Reading a nanobody interface with an HPr family protein

The starting design is a nanobody that sits against helices and neighbouring loops of an HPr family phosphocarrier protein from Cystobacterineae. All structures and binding outcomes here are predictions from computed models, not measurements.

Target sequence: MSSESAESEFTILNQLGLHARAAAQLVQLANRCKCDVTLKTDSDDSESVNGKSIMGVLMLAAAQGQVLTVSAVGPGAADCVREIGELIANRFGEAQ

Starting nanobody: QVQLQESGGGLVQAGGSLRLSCAASGRTSSIVEMGWFRQAPGKEREFVATILLDNDSTYYTDSVKGRFTISRDNAKNTVYLQMNSLKPDDTAVYYCAAVLEFYDSEGNLDYEMYWGQGTQVTVSS

Predicted complex (target, then binder):
């Protein structure tokens, strides 16, 4: 089967940004996807991180208002990117 | 509790190689990821490499790709960082890190990161 790919940009909305709990939710979602997931912020143009890695996601330190580029390659890539976007839009389930 | 002990740092000339080791002890069964960070004088700690313990997937920061290799032994208690083609810009204190997963008091899955005390790598030109 041919591999699919998808990429979209999402703005971090929650006040604490991509901190420990938010990072955990993103990584858990990414690990449910069969595709490869790569994340990059607008403040680190040269470096991407593995979206399935807690260390990688925490290292991004994405803050409220920063743009996160989510890229996926493999089965279900479009759905994976959409679901990650929904998680971000819902402020990782945080009230603020 | 997990304790992490790095070893293998030292002084090497540019172009040389070093192999760092990180031995984990304590409650190691909860570790899901191990990796390396580094901190050069006057700079923030930066990610270097990581390995996911469930499937051995690896990830590297761009500046070390092709030169550094992270690996672990079959016992899953020790990770290594093979550093080849070293450059003066690689000079830093290298920290081993481990991610432990746990369930909090509300039953939610969460993660905690543990750090070693660091080992100095100095690359002279």
């Amino acid at each position: 089967m041919s591999s699919e790919s998808a990429e979209s940009e999402f703005t971090i909305l929650n006040q604490l940004g991509l901190h420990a709990r938010a990072a955990a939710q993103l990584v858990q979602l990414a690990n449910r996807c069969k595709c490869d997931v790569t994340l990059k912020t607008d403040s680190d143009d040269s470096e991407s991180v593995n979206g399935k890695s807690i260390m990688g996601v925490l290292m991004l330190a994405a803050a409220q208002g920063q743009v996160l580029t989510v890229s996926a390659v493999g089965p279900g890539a479009a759905d994976c990117v959409r679901e990650i976007g929904e998680l971000i839009a819902n402020r990782f389930g945080e009230a603020q | 509790q997990v304790q992490l002990q790095e070893s293998g740092g030292g002084l090497v000339q540019a172009g040389g190689s070093l192999r760092l080791s990180c031995a984990a002890s304590g409650r190691t069964s909860s570790i899901v990821e191990m990796g390396w960070f580094r901190q050069a004088p006057g700079k923030e700690r930066e990610f270097v490499a990581t390995i996911l313990l469930d499937n051995d997937s690896t990830y590297y920061t761009d500046s070390v790709k092709g030169r550094f290799t992270i690996s672990r032994d079959n016992a899953k208690n020790t990770v290594y960082l093979q550093m080849n083609s070293l450059k003066p810009d690689d000079t830093a204190v290298y920290y081993c890190a481990a991610v432990l997963e746990f369930y909090d008091s509300e039953g939610n899955l969460d993660y905690e990161m543990y750090w070693g005390q660091g080992t100095q790598v100095t690359v002279s030109s």

Residues are numbered sequentially along each chain, not by an antibody numbering scheme.

The target's Met55 lies among the binder's Glu33, Phe37, Ala97, Val99 and Met113. Binder Glu33, in CDR1, also hydrogen-bonds to target Ser53 and to the backbone of Ile54 and Met55. In CDR2, Leu52 rests on target Lys52 and Ser53, and Tyr59 lies along the target loop from Ser48 to Asn50. From the framework, Phe37 and Phe47 meet target Met59, while Thr61 hydrogen-bonds to target Glu47.

CDR3 covers a helical surface. Its Asp104 forms a salt bridge with target Arg21, which Asn108 also touches. Its Leu109 meets target Gln28, and its Tyr111 lies on target Ala24 and Ile54. Each trial mutates the best design so far, the incumbent, and is compared with it.

Does G35A improve predicted binding, or is it a liability? It's a liability. Binder Gly35, in CDR1, only grazes target Met55. Alanine adds a methyl group that packs against it, and binder Tyr59 gains a hydrogen bond to target Asn50. These gains do not explain the loss, though the space around the methionine may already be tight. The starting design stays the incumbent.

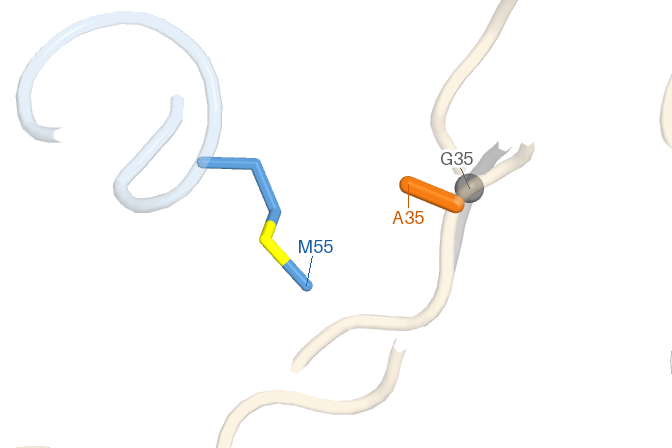
G35A beside target Met55, with the old side chain gray, the new one orange and the target's residues blue. Dashes in these pictures mark polar contacts in a single prediction; the discussion ignores those that don't recur across predictions.

Is T50L/N108D likely to strengthen binding? No, it probably weakens it. In CDR2, Thr50 brushes target Ser53 and Met55, whereas leucine packs on Ser53 alone. In CDR3, Asp108 keeps the asparagine's contact with target Arg21 and adds a salt bridge. That pairing looks attractive, but charged groups pay a price for shedding water, and a bulkier leucine may fit poorly. Neither mutation can be blamed separately, and both are dropped.

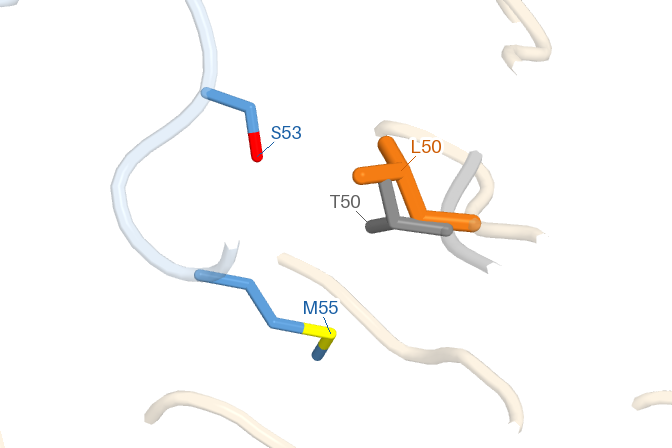
T50L with target Ser53 and Met55.

Does Y59V strengthen the modelled binding of the binder to the target? No, binding gets weaker. Binder Tyr59 packs along target Ser48, Val49 and Asn50 and hydrogen-bonds to the backbone of Ser48 and Val49. Valine makes only glancing contact with target Asn50 and Lys52, and the distant salt bridge between binder Asp104 and target Arg21 disappears too. A short side chain with no hydrogen-bond donor seems unable to hold this loop, so the tyrosine stays.

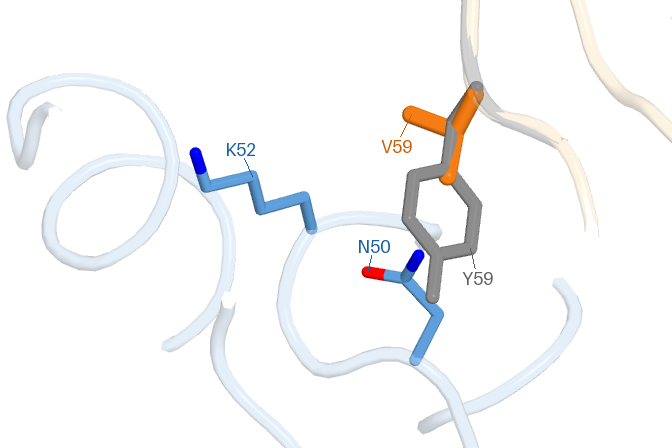
Y59V with target Asn50 and Lys52, the old binder laid onto the new pose.

Would E33G/D104E make the binder better in the prediction? Probably not; it looks far worse. The variant has no reliable pose, so its contacts cannot be read. Glycine removes the side chain with which binder Glu33 holds target Ser53, Ile54 and Met55. Glutamate at binder position 104 keeps the charge that pairs with target Arg21 but extends its reach. Losing Glu33 is the more drastic chemical change and the likelier cause, though the pair cannot prove it. Neither mutation is kept.

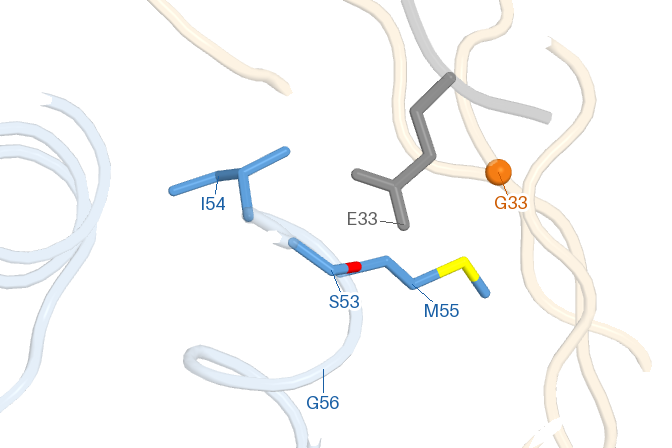
E33G with target Ser53, Ile54, Met55 and Gly56.

Is E33W/L52Y predicted to be better, worse or a tie? Worse, by a wide margin. Again the model finds no placement it can trust. Tryptophan puts a bulky ring where binder Glu33 accepted hydrogen bonds, and tyrosine enlarges the CDR2 residue lying on target Lys52 and Ser53. Both a tiny and a large replacement for Glu33 now coincide with an uncertain pose. This suggests that its carboxylate matters, although each came with another mutation. The incumbent stands.

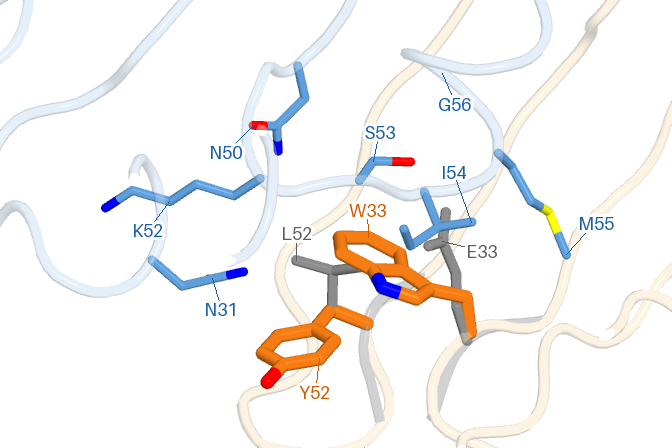
E33W/L52Y near target Lys52, Ser53, Ile54 and Met55, the variant laid onto the earlier design's pose.

What is D56G expected to do to binding? Essentially nothing. Binder position 56 is in CDR2, but neither aspartate nor glycine makes a lasting contact with the target. Belonging to a binding loop does not by itself put a residue in the interface. The incumbent keeps Asp56.

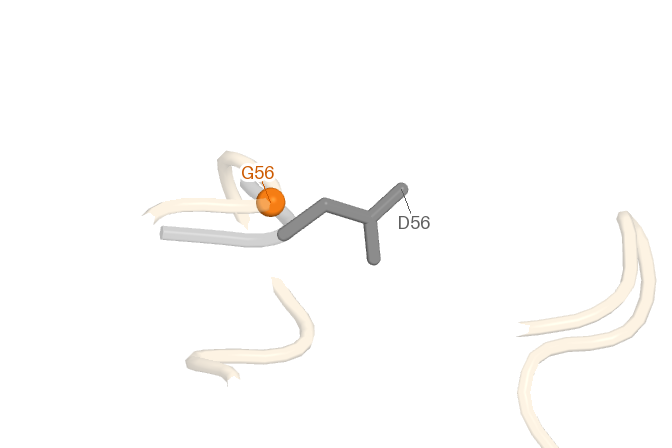
D56G, with no target residue close enough to be drawn.

Does Y59W help predicted binding, or hurt it? It helps. Tryptophan packs on target Ser48, Val49 and Asn50, as the tyrosine does. It keeps the hydrogen bond to the Ser48 backbone and gives up the one to Val49. Its broader ring plausibly covers the loop better while still offering a donor, which also fits the poor result with valine. The Y59W variant becomes the incumbent.

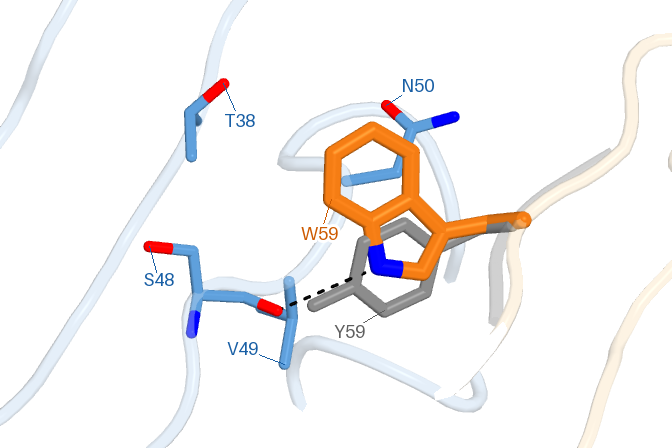
Y59W with target Ser48, Val49 and Asn50.

Is T50F/D104Y likely to strengthen binding? No, it probably weakens it. Phenylalanine turns the light touch of binder Thr50 into packing on target Ser53 and Met55. Tyrosine at binder position 104 lies against target Arg21 but cannot supply the aspartate's salt bridge. The lost charge pair, crowding at position 50, or both could be responsible. Both mutations are set aside.

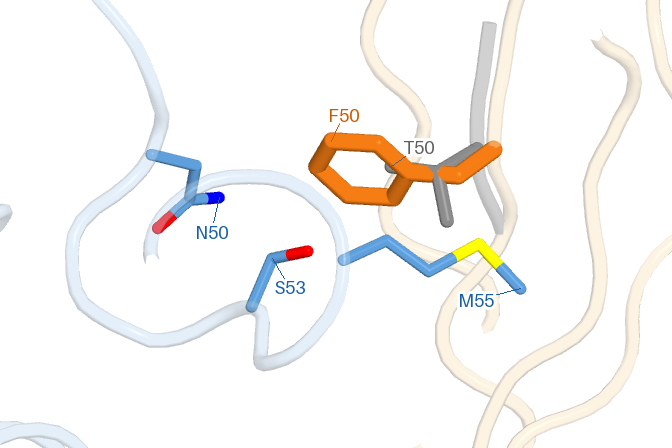
T50F with target Asn50, Ser53 and Met55.

Does V99L strengthen binding in the model? No, binding gets weaker. Binder Val99, in CDR3, packs on target Ile54 and Met55. Leucine keeps only Ile54, and binder Leu109 loses its contact with target Gln28. Both side chains are hydrophobic, so shape is the likely issue: valine branches next to the backbone, and leucine one carbon farther out. Valine stays.

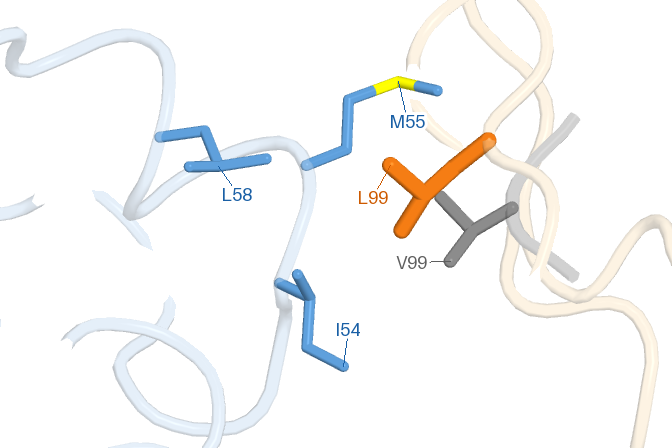
V99L with target Ile54, Met55 and Leu58.

Would V99I/Y111F make the predicted binder better? Probably, yes. Isoleucine keeps valine's early branch, adds a carbon and still packs on target Ile54 and Met55. Phenylalanine at binder position 111 retains the tyrosine's contacts with target Ala24 and Ile54 and also reaches Ala20 and Leu58. This patch is nonpolar, so a ring without a hydroxyl may settle into it more easily. The new contacts belong to Phe111, but the gain belongs to the pair, and both mutations enter the incumbent.

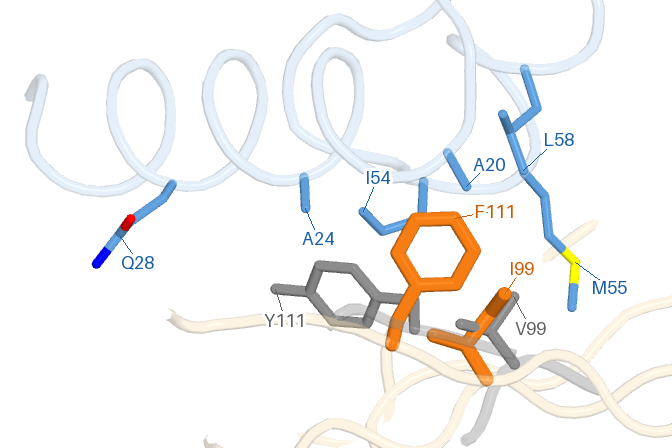
V99I/Y111F with target Ala20, Ala24, Ile54, Met55 and Leu58.

Is T50S/I99L modelled as better, worse or a tie? Worse. Binder Ser50 skims target Ser53 and Met55 just as threonine does, and Leu99 still packs on target Ile54 and Met55. The losses appear elsewhere. Binder Leu52 leaves target Ser53, and binder Asp62 loses its packing and backbone hydrogen bond with target Glu47. A small shift across the interface could explain this. The result agrees with leucine's earlier showing at position 99, though serine may contribute, and neither is kept.

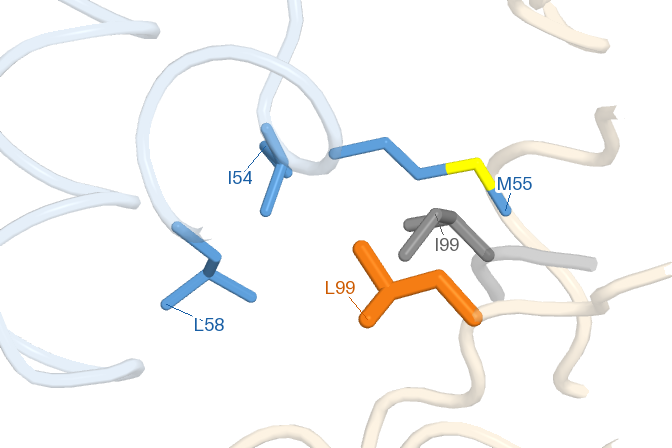
I99L with target Ile54, Met55 and Leu58.

What is E106D expected to do to binding? Essentially nothing. The mutation shortens a CDR3 side chain while keeping its negative charge, and neither version touches the target consistently. The incumbent keeps Glu106.

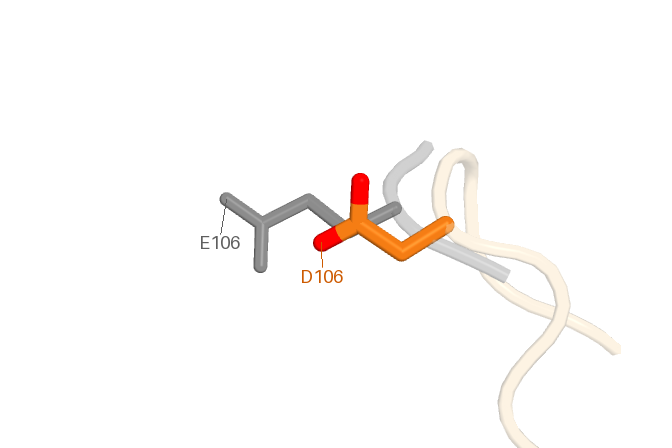
E106D, with no target residue close enough to be drawn.

Does A98S/I99F improve predicted binding, or is it a liability? It's a large liability. In CDR3, Ala98 grazes target Met55, while the more polar serine makes no steady contact. Phe99 keeps target Ile54 and Met55 and extends to Leu58. The contacts alone do not account for so large a drop. A rigid ring may be too bulky where valine and isoleucine fit, but the serine is not tested separately. Both are dropped.

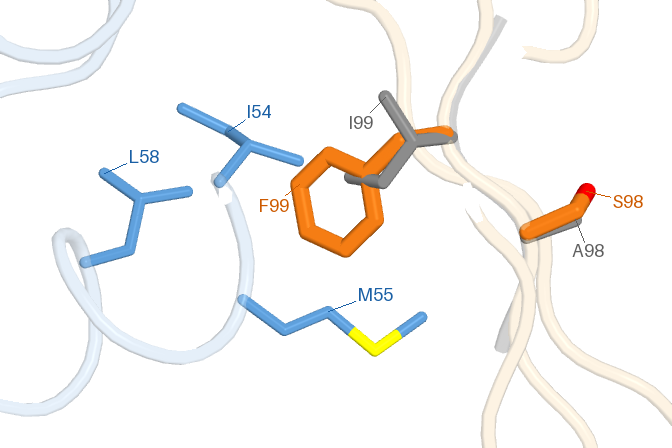
A98S/I99F with target Ile54, Met55 and Leu58.

Is W59Y/I99V likely to strengthen binding? No, it probably weakens it. Both positions return to their starting residues. Where Trp59 covers target Ser48, Val49 and Asn50, tyrosine now packs only on Asn50. Val99 still meets target Ile54 and Met55, but binder Phe111 loses target Ala20 and Leu58. The phenylalanine's wider reach therefore seems to depend on the rest of the interface, perhaps on support from Ile99. Trp59 and Ile99 remain.

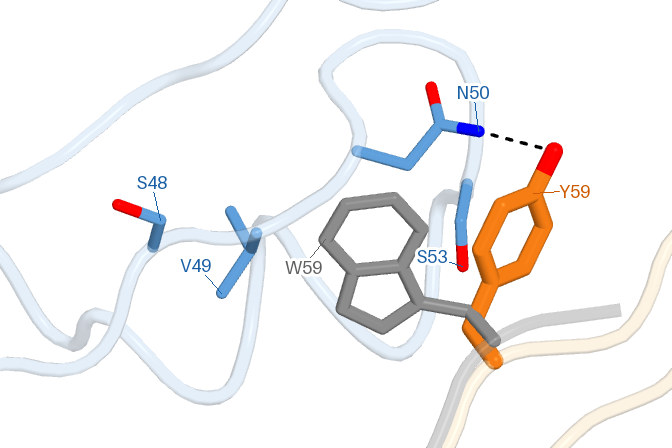
W59Y with target Ser48, Val49, Asn50 and Ser53.

Does L109Y/E112T strengthen the modelled binding? Yes, it strengthens binding. Binder Leu109 touches target Gln28, and tyrosine spans both Gln28 and Ala24, a helical turn apart. Its flat ring can plausibly cover more of that surface. Binder position 112 has no steady target contact as glutamate or threonine. The contacts thus point to Tyr109, although removing a negative charge could help indirectly. Both mutations join the incumbent.

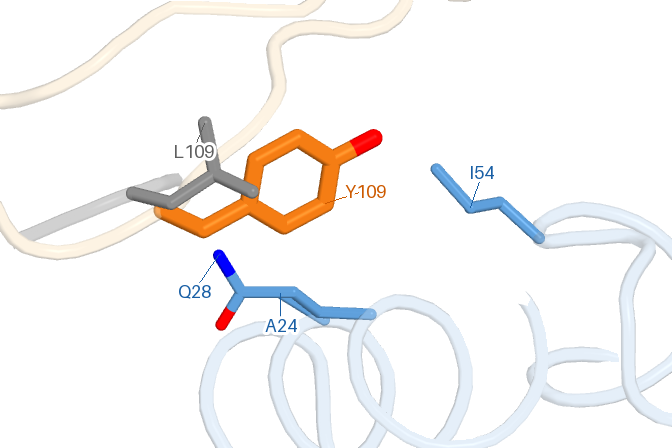
L109Y with target Ala24, Gln28 and Ile54.

Would Y109Q make the binder better in the prediction? Probably not; it looks far worse. Glutamine keeps target Gln28 but loses Ala24. Binder Phe111 also loses target Ala20 and Leu58, and binder Trp59 loses its hydrogen bond to the backbone of target Ser48. This single mutation suggests that the ring steadies neighbouring packing in a way a flexible, polar side chain cannot. Tyr109 stays.

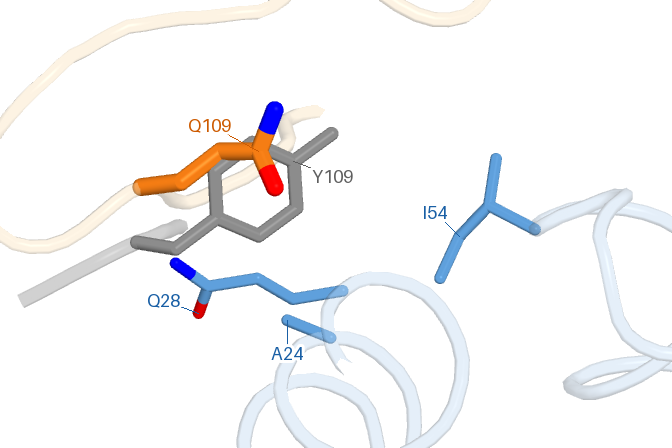
Y109Q with target Ala24, Gln28 and Ile54.

The best design overall carries Y59W/V99I/L109Y/Y111F/E112T. It is predicted to bind far better than the starting design, with a confidently modelled interface.

Final nanobody: QVQLQESGGGLVQAGGSLRLSCAASGRTSSIVEMGWFRQAPGKEREFVATILLDNDSTWYTDSVKGRFTISRDNAKNTVYLQMNSLKPDDTAVYYCAAILEFYDSEGNYDFTMYWGQGTQVTVSS

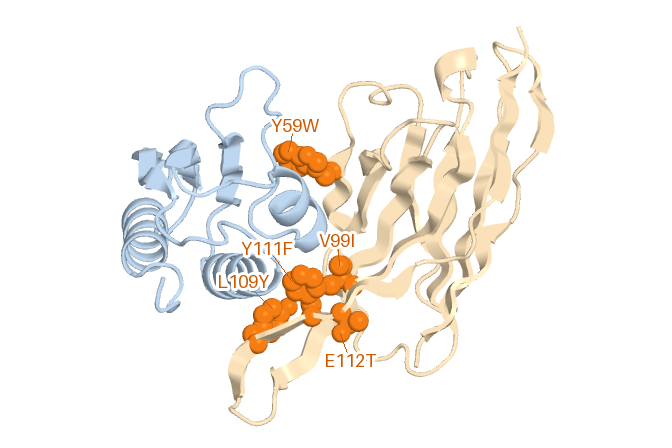
The final complex, with the target pale blue, the binder pale orange and the side chains that differ from the start as orange spheres.

For this target, the predictions favor well-fitted hydrophobic cover over the helices. That means isoleucine at binder position 99 against target Ile54 and Met55, phenylalanine at 111 across Ala20, Ala24, Ile54 and Leu58, and tyrosine at 109 over Ala24 and Gln28. On the target loop from Ser48 to Asn50, they favor a broad ring with a hydrogen-bond donor, the binder's Trp59. They also support keeping binder Glu33 against target Ser53 and the adjoining backbone, and binder Asp104 against target Arg21, although these were only changed in pairs. Binder Phe37, Met113 and Phe47 cover the target's methionines but remain untested.

The predictions disfavor alanine at binder position 35, valine at 59, leucine at 99 and glutamine at 109. With less certainty, they disfavor phenylalanine at 99 and replacing Thr50. The changes tried at binder positions 56 and 106 make little difference. Added contacts alone are a poor guide, and the favored side chains are those that fit while leaving the rest of the interface in place.